# Reading a nanobody interface on a Serendipita BTB protein

The starting design is a 124-residue nanobody (VHH) that sets all three CDR loops against a largely helical face of its target, a BTB domain-containing protein from Serendipita, possibly represented by just one domain.

Target: MSVDEYTIIADQDRFVITKDQLLSDPGNYFATYFLGDFEEAKSGAKELILHKEPLIIRLIQAHLRGYDVIPIPDSIVPSYMTKDGATQNLLKDAQYFGLTMLEDKIIAHLESQEVDPLPKATRSYKLAVSWE

Starting binder: QVQLQESGGGLVQAGGSLRLSCAASGRTLSINTMGWFRQAPGKEREFVATVLWIFGRIVYADFVKGRFTLSRDNAKNMVYLQMNSLKPEDTAVYYCGALRGFVGDPGPEDVDYWGQGTQVTVSS

Co-folded model of the target and the binder:
């Protein structure tokens, strides 16, 4: 047995992640849960049951395995969800799970879609904030 | 996008106690580690205590040795540092810090958001 493996369970779907994959986005929830100095890690927990959409966990798994998951391919978005909605849901869960590398990639993607002829610092700030 | 405001600093005699408070406001959804650092004159800023928010796990620097207790109020997005048995070497500016990741004993370079700091002075 040369590789420690950990499993996230969402609904009936199982998502296997290795120790090295867990550590690829440092400071994330799953690395802390499985590998940290918590009671679950001390007891040798190998599984974590989550009440999250399996698509979101699939995308997180792919991210931890080193794949680019942004933009989300249309073909994997369920019919009850839009691509934009899936992207926003992934952002919220990246923040919740402390996946800061994934969070940064999503934010960069969202900012690249903006069409803005002025710098954000000068755009409507005089109307919205007191610091100008 | 996150603002941190410290309070509770001051002057205290050795052996005394102080309670520091830090309130987070703004886009606090992304804060997963929050806690306290300190910087004594002529020294680098150092980790004191943090909480890994949704785990509720609290980590202390070794020098704390049970003298400080970190607690939190989830509803108010606040953390508190109860400092007991204070020593002159605890004299420092104490900073609230917050991180987007879960890091138990973060260095200053890991911190995403800083407060302005509150002075703690322990006289002999």
């Amino acid at each position: 047995m040369s590789v420690d493996e950990y499993t996230i369970i969402a609904d009936q779907d199982r998502f296997v992640i290795t120790k090295d994959q867990l550590l690829s986005d440092p400071g994330n929830y799953f690395a802390t849960y499985f590998l940290g100095d918590f009671e679950e890690a001390k007891s040798g927990a190998k599984e974590l049951i989550l009440h999250k959409e399996p698509l979101i966990i699939r995308l997180i798994q792919a991210h931890l395995r080193g794949y680019d998951v942004i933009p989300i391919p249309d073909s994997i978005v369920p019919s009850y969800m839009t691509k934009d909605g899936a992207t926003q849901n992934l952002l919220k869960d990246a923040q919740y799970f402390g996946l800061t590398m994934l969070e940064d990639k999503i934010i960069a993607h969202l900012e690249s879609q903006e069409v803005d002829p002025l710098p954000k610092a000068t755009r409507s700030y005089k109307l919205a904030v007191s610091w100008e | 996008q996150v603002q941190l405001q410290e309070s509770g600093g001051g002057l205290v005699q050795a052996g005394g106690s102080l309670r520091l408070s830090c309130a987070a406001s703004g886009r606090t959804l992304s804060i997963n580690t929050m806690g306290w650092f300190r910087q004594a004159p002529g020294k680098e800023r150092e980790f004191v205590a943090t909480v890994l928010w949704i785990f509720g796990r609290i980590v202390y620097a070794d020098f704390v040795k049970g003298r400080f207790t970190l607690s939190r109020d989830n509803a108010k997005n606040m953390v508190y540092l109860q400092m007991n048995s204070l020593k002159p070497e605890d004299t420092a500016v104490y900073y609230c810090g917050a991180l987007r990741g879960f890091v138990g004993d973060p260095g200053p370079e890991d911190v995403d958001y800083w407060g302005q700091g509150t002075q703690v002075t322990v006289s002999s």

Numbering runs sequentially along each chain, without an antibody scheme. The effect of each mutation is inferred from modelling, so structures and outcomes alike are computed rather than measured.

In CDR1, binder S30 and N32 meet target Q95. In CDR2, binder L52, I54 and F55 cover an aromatic patch formed by target Y29, Y33, F38 and Y96, while binder R57 pairs with target D37. In CDR3, binder R100 forms salt bridges with target E103 and D104, and binder F102 nestles among target G27, N28, Y29, F97 and G98.

Each candidate mutates the parent sequence, the best binder so far, and is compared with it.

## Candidate 1

What happens with N32Q in CDR1 and I54F in CDR2?

Prediction: Affinity is far lower, and the model finds no reliable placement. In the parent sequence, binder N32 hydrogen-bonds to the backbone of target Q95, and binder I54 touches target Y29 and Y96. A longer amide may overshoot, or a ring may crowd the tyrosines. Neither mutation is kept.

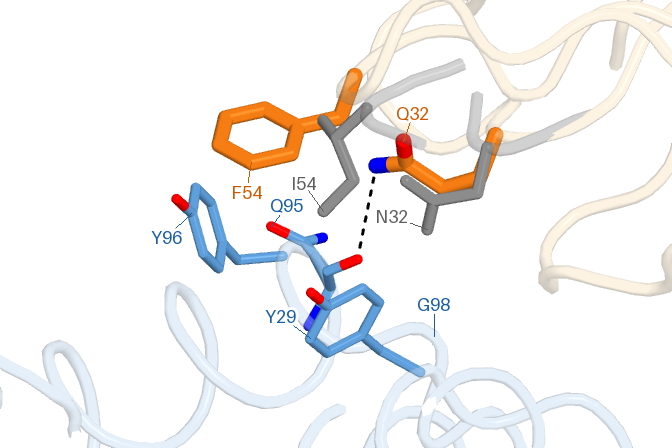
N32Q and I54F near target Y29, Q95 and Y96, with old side chains gray, new ones orange and target residues blue. Each close-up shows one of several predicted models, with close polar atoms joined by dashes; a bond that most other predictions lack is treated as absent in the text.

## Candidate 2

How does I54F fare alongside R57F, also in CDR2?

Prediction: The candidate greatly underperforms in silico, with no dependable pose. Phenylalanine cannot reproduce binder R57's salt bridge to target D37. I54F now appears in two predicted losses, which makes it suspect without isolating it. The parent sequence stays.

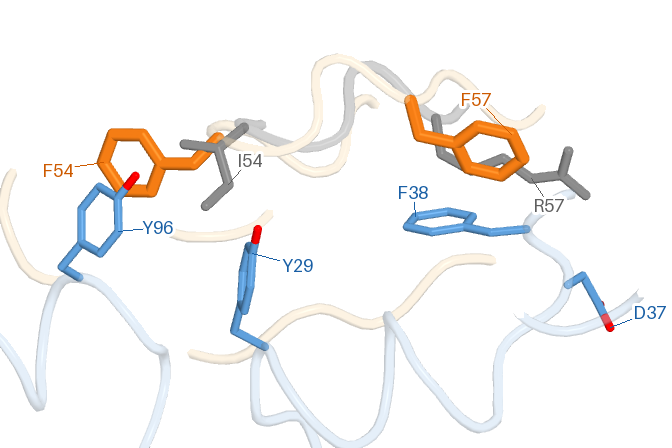
R57F and I54F beside target Y29, D37, F38 and Y96.

## Candidate 3

What do G101L and F102G do in CDR3?

Prediction: Binding is much less likely, by the model, which cannot place the binder with confidence. Glycine removes the ring that fills the space around target Y29 and F97. Leucine adds bulk where binder G101 only skims target G27, G98 and T100. Either could unseat the loop, and both are dropped.

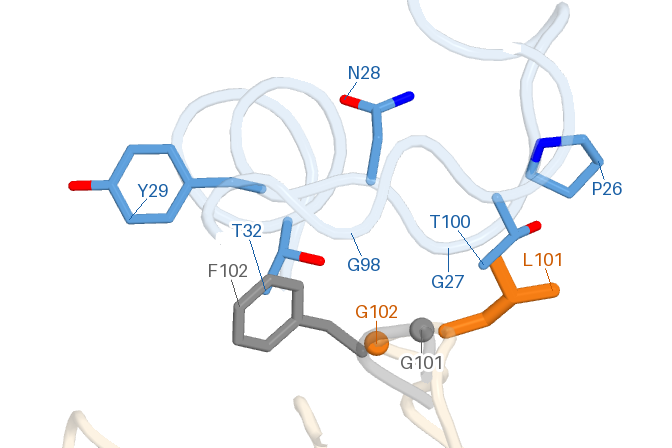
F102G and G101L laid onto the parent's pose, near target G27, N28, Y29 and T100.

## Candidate 4

Does the picture change with R100P and F102L in CDR3?

Prediction: This is a large predicted loss, leaving no trustworthy pose. Proline constrains the backbone and has no charge to offer target E103 and D104. Leucine stays hydrophobic but lacks the flat face that binder F102 presents to target Y29 and F97. The parent sequence is unchanged.

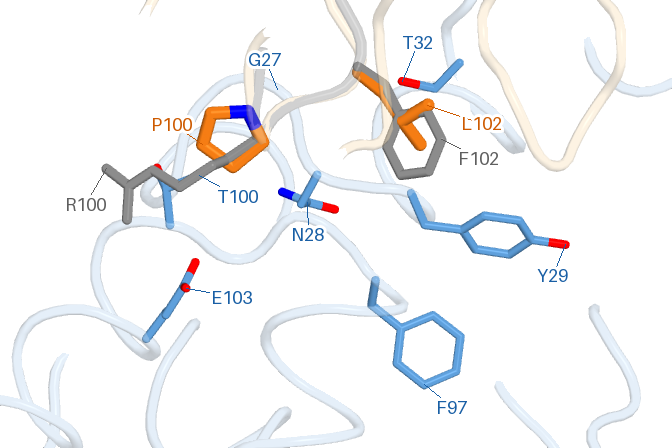
F102L and R100P laid onto the parent's pose, near target Y29, F97, T100 and E103.

## Candidate 5

What follows from R57K in CDR2 and F102Y in CDR3?

Prediction: Affinity is higher. Binder Y102 keeps the backbone hydrogen bond to target G27 and the contacts with Y29, F97 and G98. It trades target N28 for T32 and adds a hydrogen bond to the backbone of target Y96, as a hydroxyl-tipped ring can.

Binder K57 still leans on target F38 but loses the D37 salt bridge. The tyrosine's extra bond is a plausible source of the gain, though the mutations are not separated. Both enter the parent sequence.

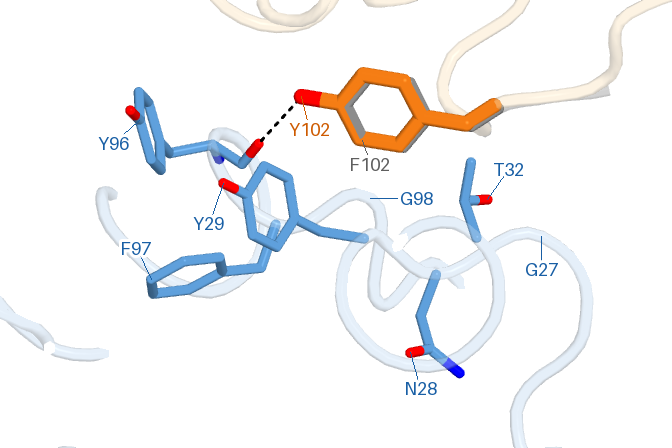
F102Y among target G27, Y29, T32, Y96, F97 and G98.

## Candidate 6

How does CDR2 respond to L52M and F55R?

Prediction: The candidate outperforms the parent sequence in silico. Binder M52 touches target F38, as leucine did. Binder R55 gives up target T32 and Y33 but still lies against Y29 and F38, adding a hydrogen bond to Y29 and a salt bridge to E40. Arginine may suit this spot because it can lie along rings while its charged tip reaches an acid.

Backbone hydrogen bonds also appear from binder Y102 to target T32 and from binder G104 to target D37. Both mutations are carried forward and share the credit.

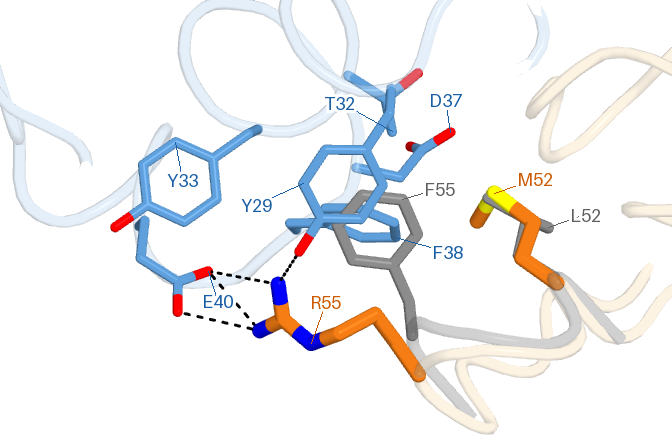
F55R and L52M near target Y29, Y33, F38 and E40.

## Candidate 7

What is the effect of L29P in CDR1 and D105R in CDR3?

Prediction: Affinity is about the same. Binder position 29 has no lasting target contact with either residue. Binder R105 gains a salt bridge to target D37, and binder I54 touches target Y29, but binder R55 loses its hydrogen bond to that tyrosine. These changes may cancel, and the parent sequence stays.

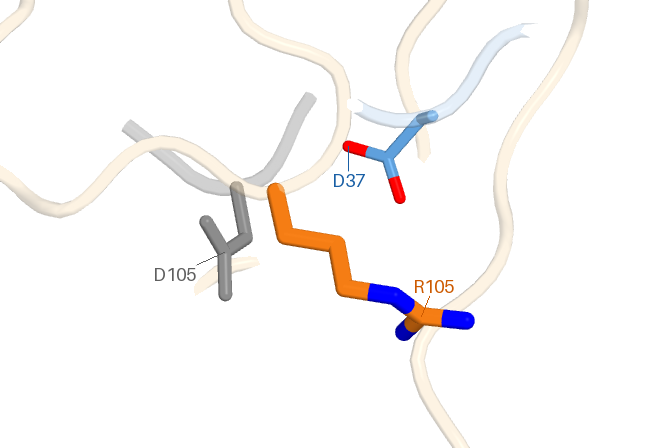
D105R beside target D37.

## Candidate 8

What if L29P is paired with R55F in CDR2?

Prediction: The effect is strongly negative. Binder P29 merely grazes target Q95. Binder F55 contacts target Y29, F38 and Y96 but forfeits the Y29 hydrogen bond and E40 salt bridge. New contacts, from binder M52 to target T32 and binder K57 to the target D37 backbone, evidently do not compensate. Since L29P is tolerated in candidate 7, losing arginine is the likelier cause. Neither is kept.

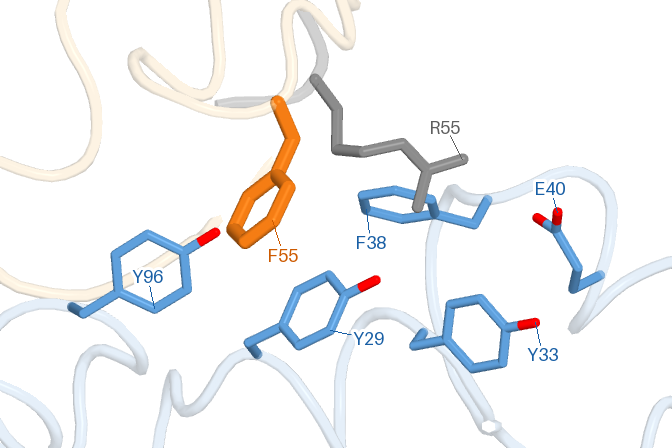
R55F near target Y29, F38, E40 and Y96.

## Candidate 9

Where do R100N and Y102W take CDR3?

Prediction: Affinity falls sharply, and no convincing pose emerges. Asparagine is too short and neutral to replace binder R100's salt bridges with target E103 and D104. Tryptophan remains aromatic, but lacks the hydroxyl and may be too broad for the space beside target Y29 and F97. The parent sequence stands.

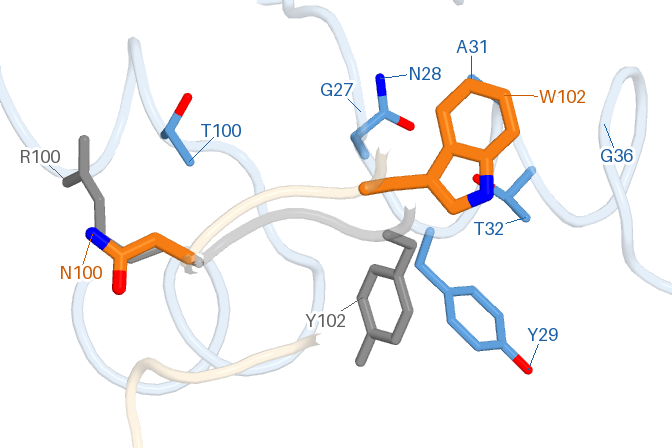
Y102W and R100N laid onto the parent's pose, near target G27, Y29, T32 and T100.

## Candidate 10

How do V59L in CDR2 and G104R in CDR3 compare with the parent sequence?

Prediction: They underperform badly in silico and are discarded. Binder position 59 only brushes target D37 either way. Binder R104 contacts target G36 and swaps glycine's backbone hydrogen bond to target D37 for a salt bridge. The pose shifts: binder S30 leaves target Q95 for E103, and binder R55 loses its bond to target Y29. A side chain at 104 may push the loop out of place.

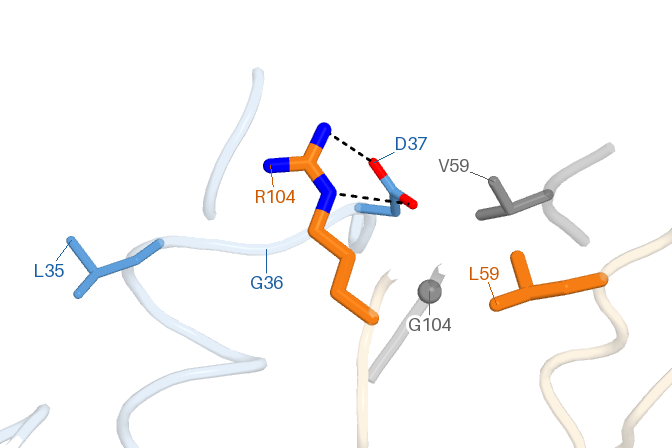
G104R and V59L near target L35, G36 and D37.

## Candidate 11

What comes of S30H in CDR1 and G104N in CDR3?

Prediction: The model makes binding far less likely. Binder H30 keeps serine's contact with target Q95. Binder N104 touches target D37 without the backbone hydrogen bond, and binder R55's bond to target Y29 disappears. Binder M52 and I54 gain contacts, yet the result again suggests that glycine's compactness or flexibility matters. The parent sequence remains.

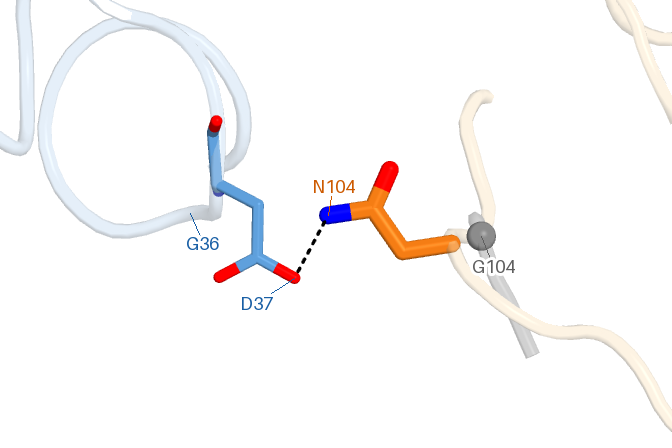
G104N beside target G36 and D37.

## Candidate 12

How does CDR3 take Y102S and G104T?

Prediction: The pair brings a large predicted loss. Binder S102 retains backbone bonds to target G27 and T32 and still touches Y29, but loses target F97, G98 and the Y96 hydrogen bond. Binder T104 meets target F38 instead of bonding to D37. Scattered new contacts elsewhere seem a poor substitute for the ring and the glycine, so both stay.

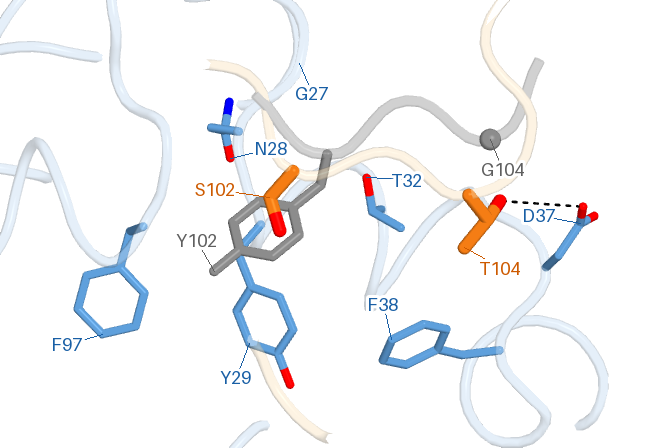
Y102S and G104T near target G27, Y29, D37, F38 and F97.

## Candidate 13

And Y102S together with S30I in CDR1?

Prediction: Affinity is far lower, with the binder's placement uncertain. Isoleucine puts a branched hydrocarbon where binder S30 meets polar target Q95. Serine at 102 again cannot fill the tyrosine's space, a plausible common cause with candidate 12. Neither mutation advances.

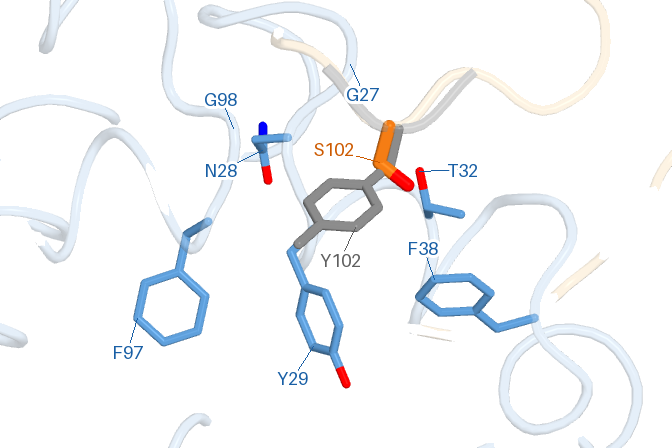
Y102S laid onto the parent's pose, near target G27, Y29, T32 and F97.

## Candidate 14

What about R100K and Y102Q in CDR3?

Prediction: The effect is heavily negative, and the model settles on no pose. Lysine keeps the charge but lacks arginine's forked tip, which may help span target E103 and D104. Glutamine can hydrogen-bond but offers no ring to target Y29 and F97. Their shares are unresolved, and the parent sequence holds.

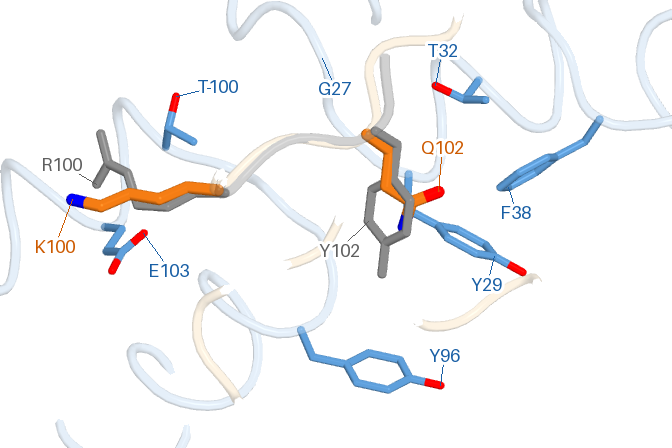
Y102Q and R100K laid onto the parent's pose, near target Y29, Y96, T100 and E103.

## Candidate 15

What results from R55M in CDR2 and G101D in CDR3?

Prediction: The candidate markedly underperforms in silico, without a credible pose. Methionine is long but cannot form binder R55's salt bridge to target E40. Aspartate adds bulk and negative charge where binder G101 lies close to the target. Either could be responsible, and both are set aside.

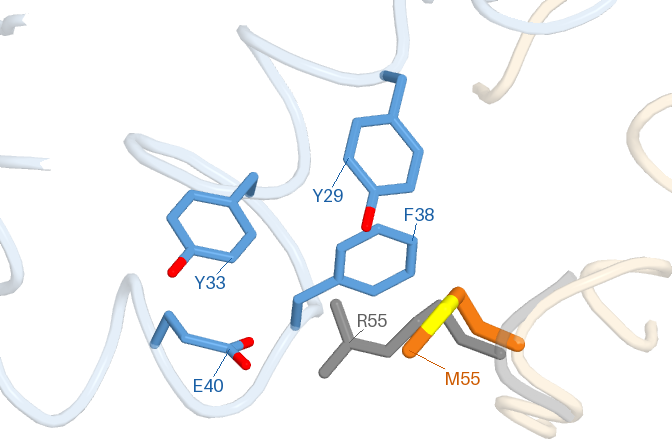
R55M laid onto the parent's pose, near target Y29, Y33, F38 and E40.

## Candidate 16

How does CDR1 behave with R27I and S30Y?

Prediction: Binding is much less likely, by the model, and the pose is different. Binder R27 and S30 sit by target Q95 in the parent sequence. Now binder I27 lies against target F38 and bonds backbone to backbone with E39, while binder Y30 skims target E40. The bulkier tyrosine may disfavor the original placement, but these contacts do not establish why it changes. Neither mutation is kept.

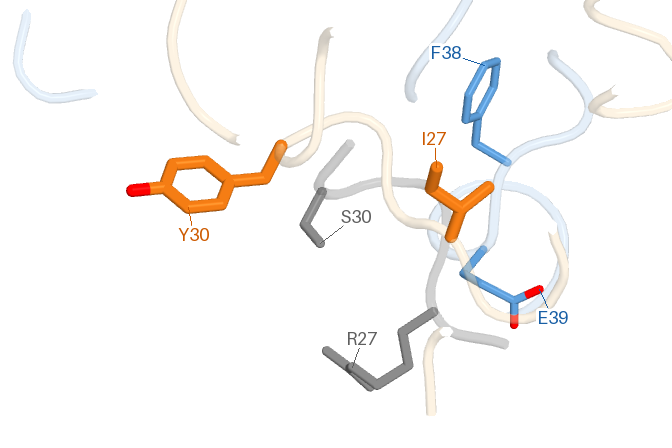
R27I and S30Y with target F38 and E39, the old binder laid onto the new pose.

## What this target wants

The best design is candidate 6, carrying L52M, F55R, R57K and F102Y. Its predicted affinity is far higher than the starting design's, and its interface is modelled with confidence.

Final binder: QVQLQESGGGLVQAGGSLRLSCAASGRTLSINTMGWFRQAPGKEREFVATVMWIRGKIVYADFVKGRFTLSRDNAKNMVYLQMNSLKPEDTAVYYCGALRGYVGDPGPEDVDYWGQGTQVTVSS

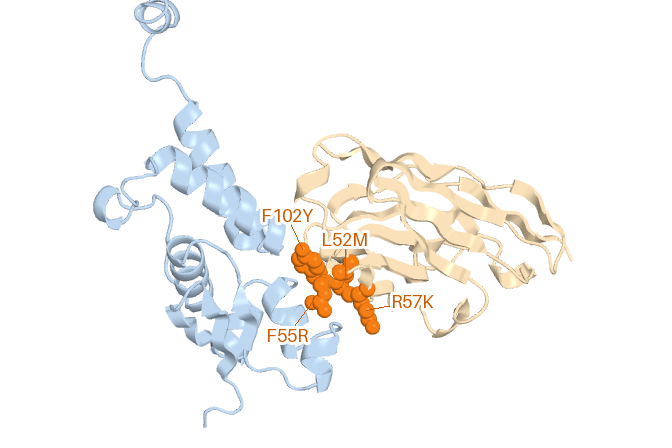
The final complex, with the target pale blue, the binder pale orange and side chains that differ from the start as orange spheres.

Because mutations come in pairs, individual preferences remain inferences. In CDR3, the predictions favor tyrosine at binder 102, filling the space by target Y29 and F97 while bonding to the Y96 backbone. They also favor arginine at binder 100, facing target E103 and D104, and glycine at binder 101 and 104.

In CDR2, they favor arginine at binder 55, linking the target's aromatic patch to E40. Nonaromatic hydrophobic residues at binder 52 and 54 meet target F38 and Y96. Binder K57 rests on target F38 and, in the final model, pairs with E39, although the like-charged target K42 is close. In CDR1, small polar S30 and N32 suit target Q95.

The predictions argue against a smaller or larger replacement for the binder's ring at 102, side chains at its two CDR3 glycines, phenylalanine at 54, bulk at 30 and removal of arginine at 55 or 100. Extra salt bridges to target D37 bring no predicted gain in the candidates that add them.